The target is phosphoribosyl-AMP cyclohydrolase from Francisellaceae.

Target sequence: MNKQDIDKALAKWKNGLLKISKTYREGGDYKQLAHDFIKDMYAYDNSEVLFKPTLASKKMFRGDLEGAVSYFVAGNDKYPEDNGFAIGPWADLEFENAGYIVQDNIGIVMGNKHLTQTNGNKVVANYTMGFKPNANGELQIVLHHSSLPYTPV

Starting binder sequence: QRPPTEEDLEIYKNRILYLLFYFFPFEENAEEIADKALERMYEDTGGNIFRLSYEEIEDYAREAYEEYHQ

Predicted structure:
Amino acid sequence: MNKQDIDKALAKWKNGLLKISKTYREGGDYKQLAHDFIKDMYAYDNSEVLFKPTLASKKMFRGDLEGAVSYFVAGNDKYPEDNGFAIGPWADLEFENAGYIVQDNIGIVMGNKHLTQTNGNKVVANYTMGFKPNANGELQIVLHHSSLPYTPV
Amino acid sequence: QRPPTEEDLEIYKNRILYLLFYFFPFEENAEEIADKALERMYEDTGGNIFRLSYEEIEDYAREAYEEYHQ
């Protein structure tokens, strides 16, 4: 595993997010798409996954596939706080990475996600992701923590 | 407290926009609503927006959204 493998996994995550967002806007089956994407992208079937999404404030940690899917697309009564991150109007995402750690079978990256909406508006979130290869050698997320930049108070 | 810089206002606007995009994902006028929220925050605090808690900032965003759609 090297930096290029991690960057490829980040591009896969970006493309999945943007595809879910677009599928929602076009009236397609965005929930099934999100389920399949998260099941493939995150290692829930094979290991523990440590996931803290940006705006999860009550059930903050999404340690299973159901909770992660709910954060992305909402509509699950177990998670009434969820509004569906992925159904927002996302047109683009750029990673501005601060650094990488690759050791043994784990790759870690942290930086900024620069999200662009369909109307041209931009927002930033901080992120950390950890990756491990599955049995087929494909990188899956085992760690994902996201936050808003500190607001001076 | 010092007056907020342009960079400080951008950080606050980023938080407001992120909240609006999350809570109201179909809102096409989120930038306009965020600008209004930030304007009210500035006015109500006399320019000392740093005293606002994260909950208060969210309240301003939601109130601006509601007012925009009245």

All structures and binding effects described here are computed predictions, and none was measured experimentally.

## Mutant 1: positions 22 and 50

What happens if the starting binder, the first reference, takes Tyr22 to Leu and Phe50 to Leu? Tyr22, on helix 1, lies against the target's Leu55, Tyr71, Asn83 and Phe85 and hydrogen-bonds to the Asn83 backbone. Phe50, in a loop, touches the target's Pro152.

Result: The pair is predicted to weaken binding, and no reliable pose emerges. Leucine lacks tyrosine's reach and hydroxyl, which may matter, though either substitution could be responsible.

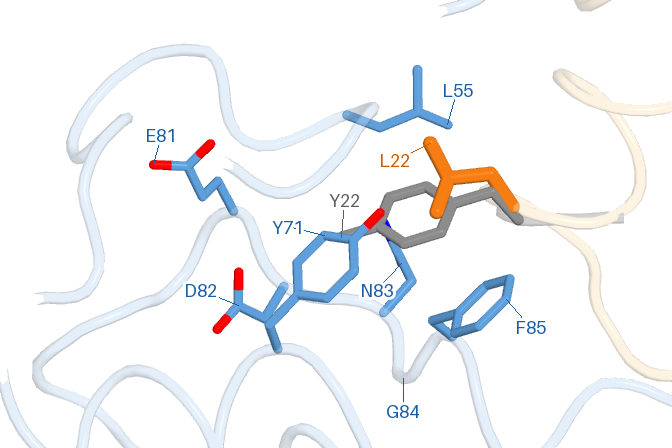
Tyr22 to Leu, overlaid on the reference pose near Leu55, Tyr71, Asn83 and Phe85, with the old side chain gray, the new one orange and target residues blue. These views use one predicted model apiece and draw its polar contacts as dashes; the text goes by what most predictions agree on, which may be fewer bonds.

## Mutant 2: positions 15, 26, 30 and 31

How do Arg15 to His, Phe26 to Tyr, Ala30 to Thr and Glu31 to Tyr fare together? Arg15 contacts the target's Leu148 and hydrogen-bonds to Thr151. Loop residue Phe26 touches the target's Tyr24, while Ala30 and Glu31, on helix 2, graze its Asn121.

Result: They are predicted to strengthen binding, and this mutant becomes the reference. Tyr26 adds the target's Arg25, Ile87, Gly88 and Pro89, hydrogen-bonding to the Ile87 backbone. Tyr31 rests on Asn121 and bonds to the Lys122 backbone. His15 keeps its neighbors without the hydrogen bond, and Thr30 changes little. The tyrosines plausibly help by pairing ring packing with backbone bonds, but neither is tested alone.

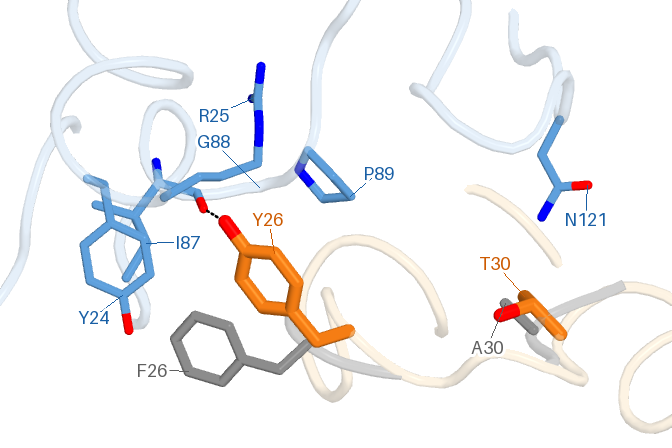
Phe26 to Tyr and Ala30 to Thr, with target residues Tyr24, Ile87, Pro89 and Asn121.

## Mutant 3: positions 12 and 14

What do Tyr12 to Leu and Asn14 to Leu do on helix 1? Tyr12 contacts the target's Thr151 and Pro152, and Asn14 its Val123 and Val124. They hydrogen-bond to the backbones of Pro152 and Val124, respectively.

Result: Binding is predicted to weaken. Leu12 only brushes the target and Leu14 has no lasting contact, probably because hydrocarbon side chains cannot replace those hydrogen bonds.

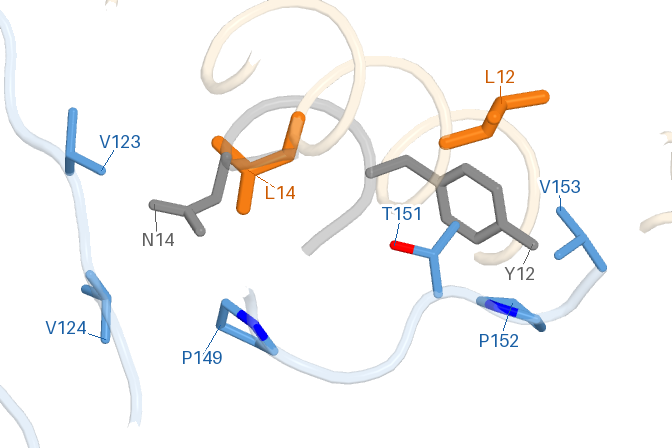
Asn14 to Leu and Tyr12 to Leu, with target residues Val123, Val124, Thr151 and Pro152.

## Mutant 4: positions 18 and 28

What follows from Tyr18 to Phe and Glu28 to Pro? Tyr18, on helix 1, sits among the target's Leu55, Val123, Ala125 and Leu148 and hydrogen-bonds to its Thr54. Loop residue Glu28 skims the target's Asn119.

Result: The mutant is predicted to weaken binding greatly. Phe18 keeps the packing and adds the target's Phe85 and Val124, but cannot bond to Thr54. The missing hydroxyl may be costly, or proline may strain the loop.

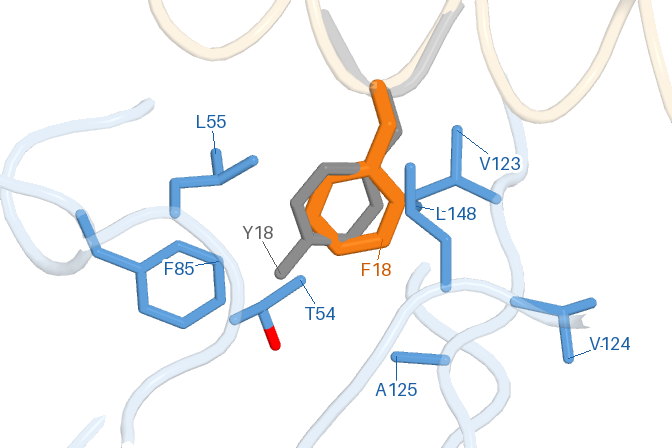
Tyr18 to Phe, with target residues Thr54, Leu55, Val123 and Leu148.

## Mutant 5: positions 26 and 59

What is the effect of Tyr26 to Asp and Asp59 to Ala? Tyr26 spans the target's Tyr24, Arg25 and Ile87 through Pro89. Asp59, on helix 3, makes no consistent contact.

Result: The changes are predicted to weaken binding. Asp26 retains only a glancing contact with the target's Tyr24, and Ala59 stays clear. Losing the broad ring and its backbone bond is the likelier cause.

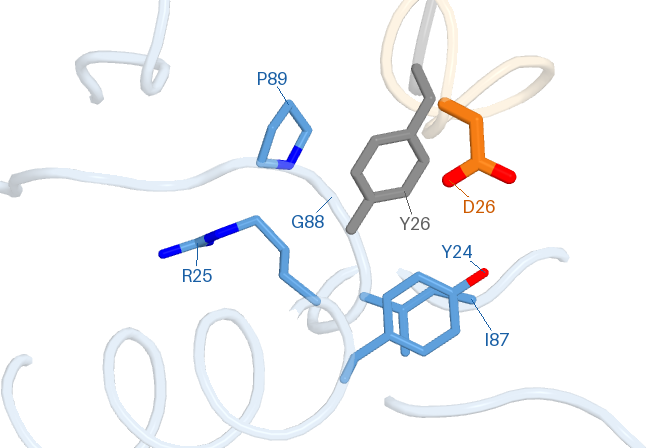
Tyr26 to Asp, with target residues Tyr24, Arg25, Ile87 and Pro89.

## Mutant 6: positions 11 and 14

How does helix 1 respond to Ile11 to Trp and Asn14 to Val? Ile11 touches the target's Thr151 and Pro152, and Asn14 bonds to its Val124 backbone.

Result: Binding is predicted to weaken sharply, with no dependable pose. Tryptophan may crowd the interface, and valine, like leucine, lacks asparagine's hydrogen-bonding amide.

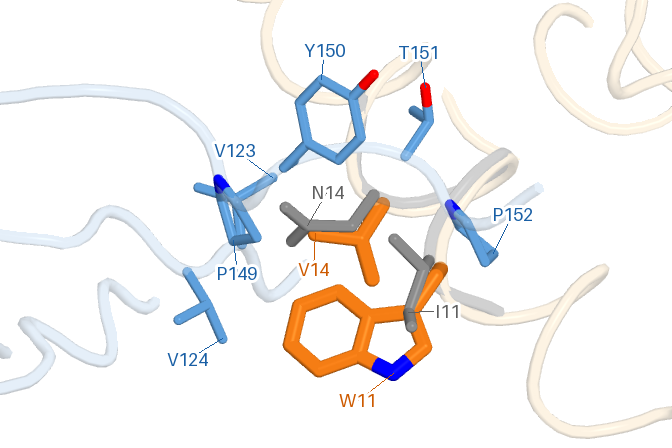
Ile11 to Trp and Asn14 to Val, overlaid on the reference pose near target residues Val124, Thr151 and Pro152.

## Mutant 7: positions 8 and 19

What comes of Asp8 to Glu and Leu19 to Ile? Both lie on helix 1, Asp8 against the target's Pro152 and Leu19 against its Leu55.

Result: Together they are predicted to weaken binding. Glu8 still touches Pro152, but Ile19 loses Leu55, and the binder's Arg2 loses a hydrogen bond to the target's Val153 backbone. Isoleucine's branching near the backbone may suit this helix less well.

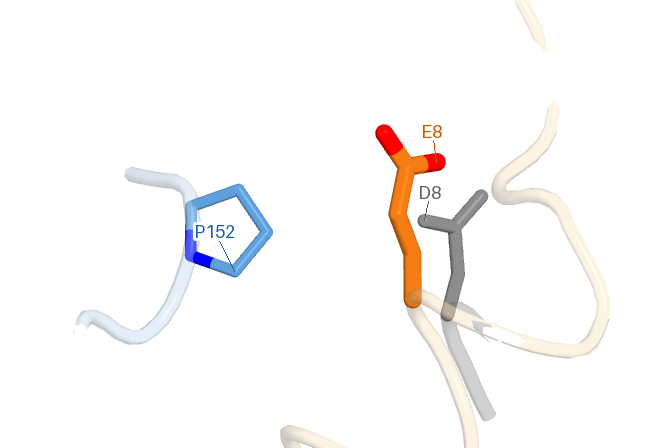
Asp8 to Glu, with the target's Pro152.

## Mutant 8: positions 18 and 21

What about Tyr18 to Glu with Phe21 to Thr? Tyr18 occupies the largely hydrophobic patch around the target's Leu55 and Leu148. Phe21, a helical turn along, contacts the target's Trp90, Gln117, Asn121 and Val123.

Result: This is predicted to weaken binding severely, and the pose is uncertain. Putting a charge among nonpolar side chains is a plausible cause, although threonine may contribute.

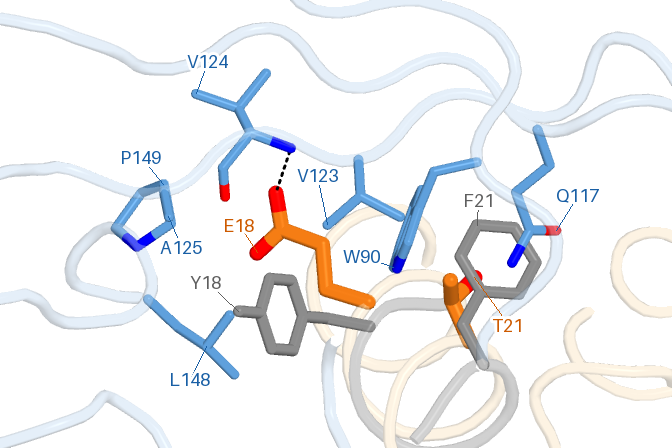
Tyr18 to Glu and Phe21 to Thr, with target residues Trp90, Gln117, Val123 and Leu148.

## Mutant 9: positions 11, 19, 22 and 26

How do Ile11 to Lys, Leu19 to Tyr, Tyr22 to Phe and Tyr26 to Phe combine? Ile11 meets the target's Thr151 and Pro152, and Leu19 its Leu55. Tyr22 and Tyr26 bond to the target backbone at Asn83 and Ile87.

Result: The set is predicted to weaken binding markedly, leaving no trustworthy pose. Removing both hydroxyls may cost those bonds, but the added charge and bulk could also interfere.

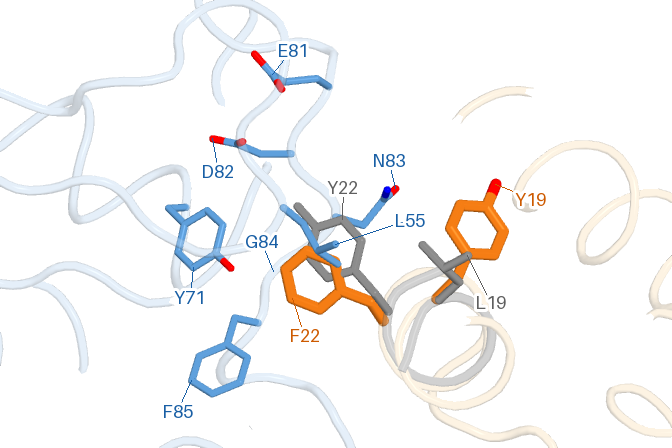
Tyr22 to Phe and Leu19 to Tyr, with target residues Leu55, Tyr71, Asn83 and Phe85.

## Mutant 10: positions 2, 8, 17 and 21

What happens with Arg2 to His, Asp8 to Glu, Leu17 to Ile and Phe21 to Leu? On the target, Arg2 bonds to Val153, Asp8 touches Pro152, Leu17 grazes Lys122 and Val123, and Phe21 covers Trp90, Gln117, Asn121 and Val123.

Result: The mutant is predicted to weaken binding. Leu21 keeps the same partners and Ile17 settles on Val123, but His2 disengages, and binder positions 8 and 11 slip from Pro152. A looser hold on the target's tail may be responsible.

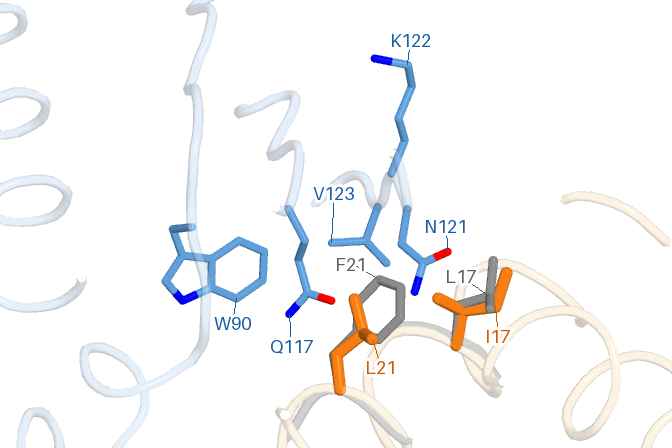
Phe21 to Leu and Leu17 to Ile, with target residues Trp90, Gln117 and Val123.

## Mutant 11: positions 28 and 54

What do Glu28 to Arg and Tyr54 to Arg bring? Glu28 brushes the target's Asn119, and the binder's Tyr54, on helix 3, leans on the target's Thr151.

Result: They are predicted to weaken binding substantially, and the binder cannot be placed reliably. Flexible, charged arginine may replace the ring poorly, though the added positive charge at position 28 could also matter.

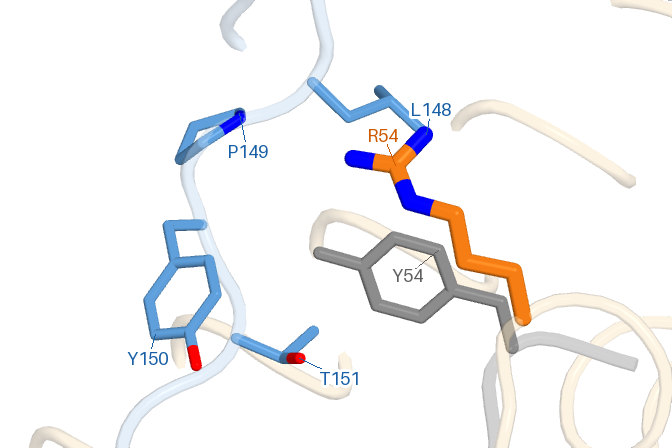
Tyr54 to Arg, with target residues Leu148 through Thr151.

## Mutant 12: positions 2, 19, 31 and 54

How do Arg2 to Lys, Leu19 to Lys, Tyr31 to Asn and Tyr54 to His perform? The original residues engage, in order, the target's Val153, Leu55, Asn121 and Lys122, and Thr151.

Result: Binding is predicted to weaken. His54 hydrogen-bonds to Thr151, but Lys2 loses contact, Lys19 hardly meets Leu55, and Asn31 is apparently too short to bond to Lys122. The losses seem to outweigh the gain.

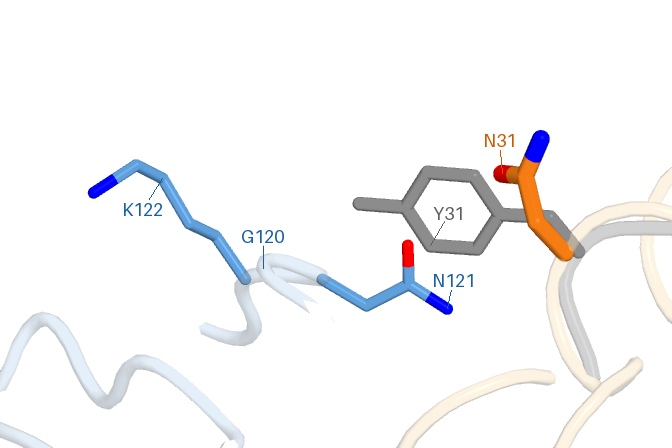
Tyr31 to Asn, with target residues Gly120, Asn121 and Lys122.

## Mutant 13: positions 14 and 23

What follows Asn14 to Tyr and Phe23 to Ile? Asn14 bonds to the target's Val124 backbone, while Phe23, on helix 1, lightly touches its Asn83.

Result: The pair is predicted to weaken binding greatly, with no convincing pose. Each replacement of Asn14 has accompanied a loss, suggesting a need for its compact amide, though none is tested alone.

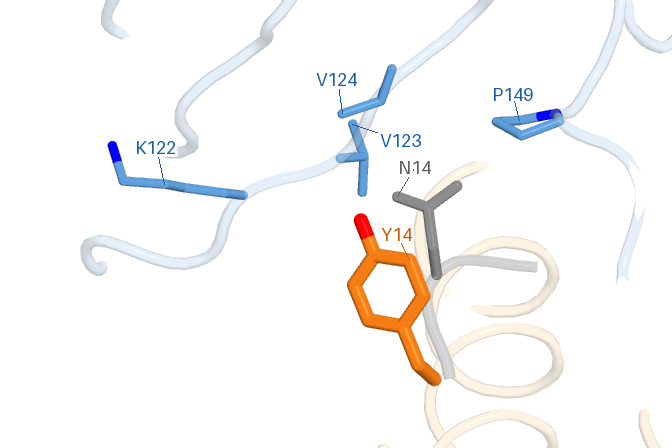
Asn14 to Tyr, with target residues Lys122, Val123, Val124 and Pro149.

## Mutant 14: positions 2, 28, 30 and 50

What is the effect of Arg2 to Glu, Glu28 to Trp, Thr30 to Ser and Phe50 to Tyr? On the target, Arg2 bonds to Val153, Glu28 and Thr30 skim Asn119 and Asn121, and Phe50 contacts Pro152 and Val153.

Result: These are predicted to weaken binding. Trp28 lies against Asn119 and Ser30 bonds to Asn121, but Glu2 and Tyr50 both lose Val153. New contacts at the edge apparently do not compensate.

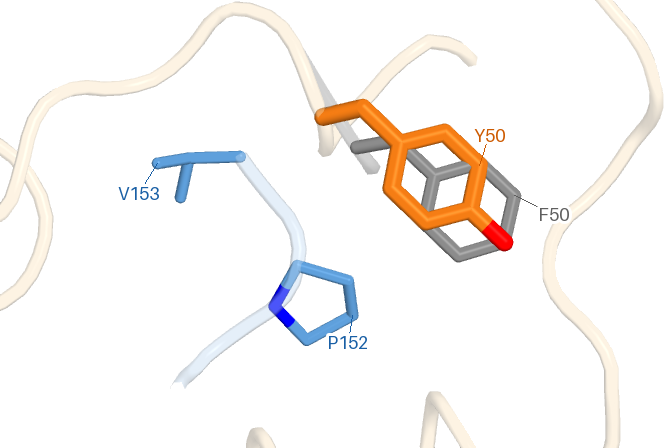
Phe50 to Tyr, with target residues Pro152 and Val153.

## Mutant 15: positions 8 and 21

What happens with Asp8 to Glu and Phe21 to Val? Asp8 touches the target's Pro152, and Phe21 its Trp90, Gln117, Asn121 and Val123.

Result: They are predicted to strengthen binding greatly, giving a new reference. Glu8 keeps Pro152, and Val21 keeps Gln117 and Val123. The binder's Tyr18 gains the target's Val124 and Thr30 bonds to Asn121, although Arg2 loses its bond. Glu8 also appeared in two less favorable mutants, which points toward valine without proving it. Its smaller side chain may let the helix seat more closely.

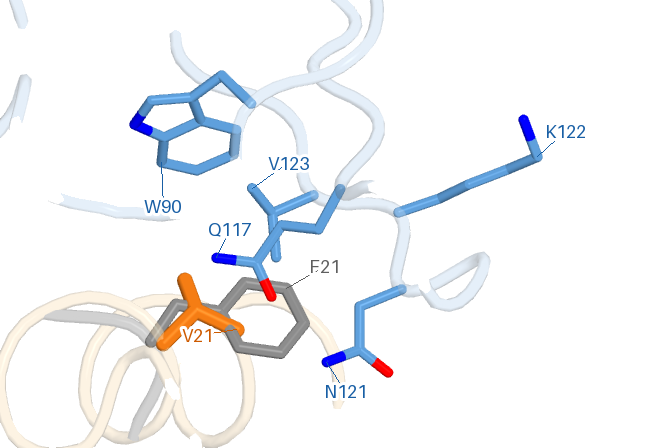
Phe21 to Val, with target residues Trp90, Gln117, Asn121 and Val123.

## Mutant 16: positions 17 and 54

How do Leu17 to Phe and Tyr54 to Trp fare? Leu17 grazes the target's Lys122 and Val123, and Tyr54 rests on its Thr151.

Result: Binding is predicted to weaken considerably. Phe17 reaches the target's Asn121, but Trp54 loses contact, and the binder's Tyr12 loses Thr151 and its bond to Pro152. The extra bulk may shift helix 1.

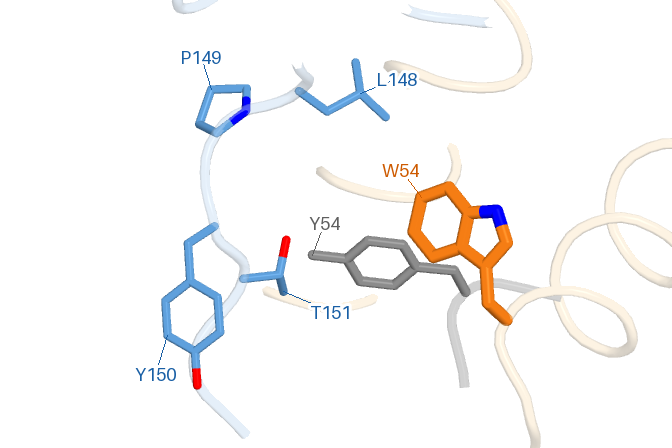
Tyr54 to Trp, with target residues Leu148 through Thr151.

## Mutant 17: positions 11 and 19

What do Ile11 to Leu and Leu19 to His do? Ile11 touches the target's Thr151 and Pro152, and Leu19 its Leu55.

Result: The substitutions are predicted to strengthen binding, and both enter the reference. Leu11 keeps only Pro152, His19 has no stable contact, and the binder's Phe50 leaves the target. Meanwhile His15 bonds to the target's Thr151, and Tyr54 reaches Val153. These shifts do not clearly explain the gain, though leucine generally suits helices better than isoleucine.

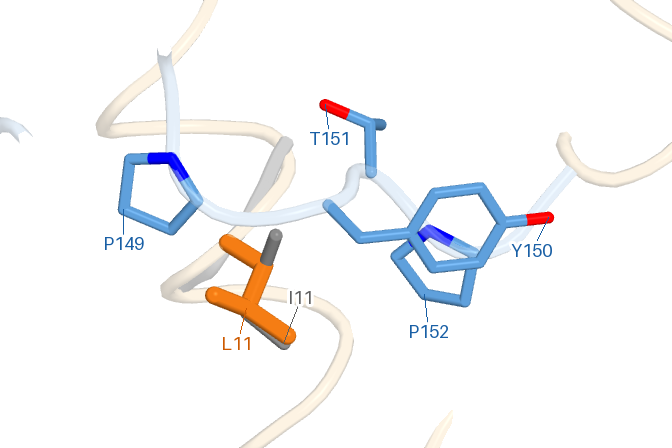
Ile11 to Leu, with target residues Pro149 through Pro152.

## Mutant 18: positions 22 and 23

What comes of Tyr22 to Asn and Phe23 to Leu? Tyr22 contacts the target's Leu55, Tyr71 and Phe85 and hydrogen-bonds with Asn83, which Phe23 also touches.

Result: This mutant is predicted to weaken binding. Asn22 keeps only Leu55, and Leu23 just brushes Asn83. Asparagine probably cannot fill the space the ring occupied.

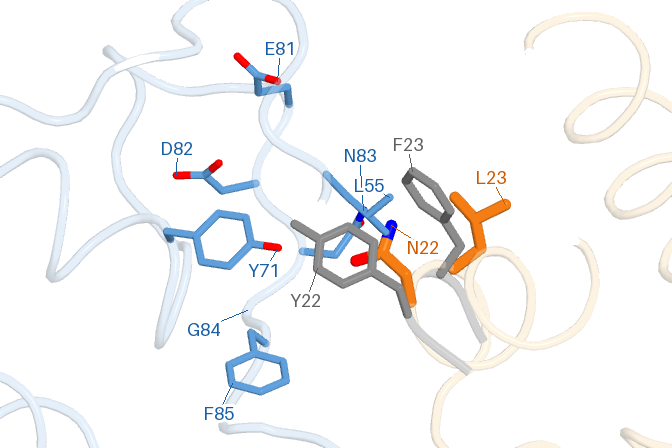
Tyr22 to Asn and Phe23 to Leu, with target residues Leu55, Tyr71, Asn83 and Phe85.

## What the predictions favor

The best design is mutant 17, which also carries the substitutions of mutants 2 and 15. It has a confidently modelled interface and is predicted to bind far more strongly than the starting binder.

Final sequence: QRPPTEEELELYKNHILYHLVYFFPYEENTYEIADKALERMYEDTGGNIFRLSYEEIEDYAREAYEEYHQ

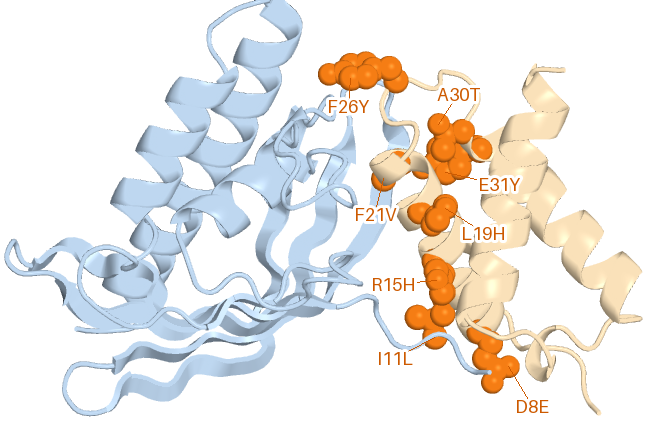
The final complex, with the target pale blue, the binder pale orange and side chains that differ from the start as orange spheres.

Helix 1 carries most of the interface. The predictions favor Tyr18 in the hydrophobic patch around the target's Leu55, Val123 and Leu148, and Tyr22 against its Tyr71, Asn83 and Phe85. They also favor side chains that hydrogen-bond to the target's backbone: Tyr12 to Pro152, Asn14 to Val124, Tyr26 to Ile87 and Tyr31 to Lys122.

Small, nonpolar valine suits binder position 21, and Thr30 adds a polar contact with the target's Asn121. Glu8, Leu11, His15 and Tyr54 help hold the target's tail from Thr151 to Val153, while position 19 need not touch the target.

The predictions argue against replacing Asn14, removing the rings or hydroxyls of the interface tyrosines, placing charge at position 18, and adding bulk at 11, 17 or 54. Because every mutant combines substitutions, these preferences for single positions remain inferences.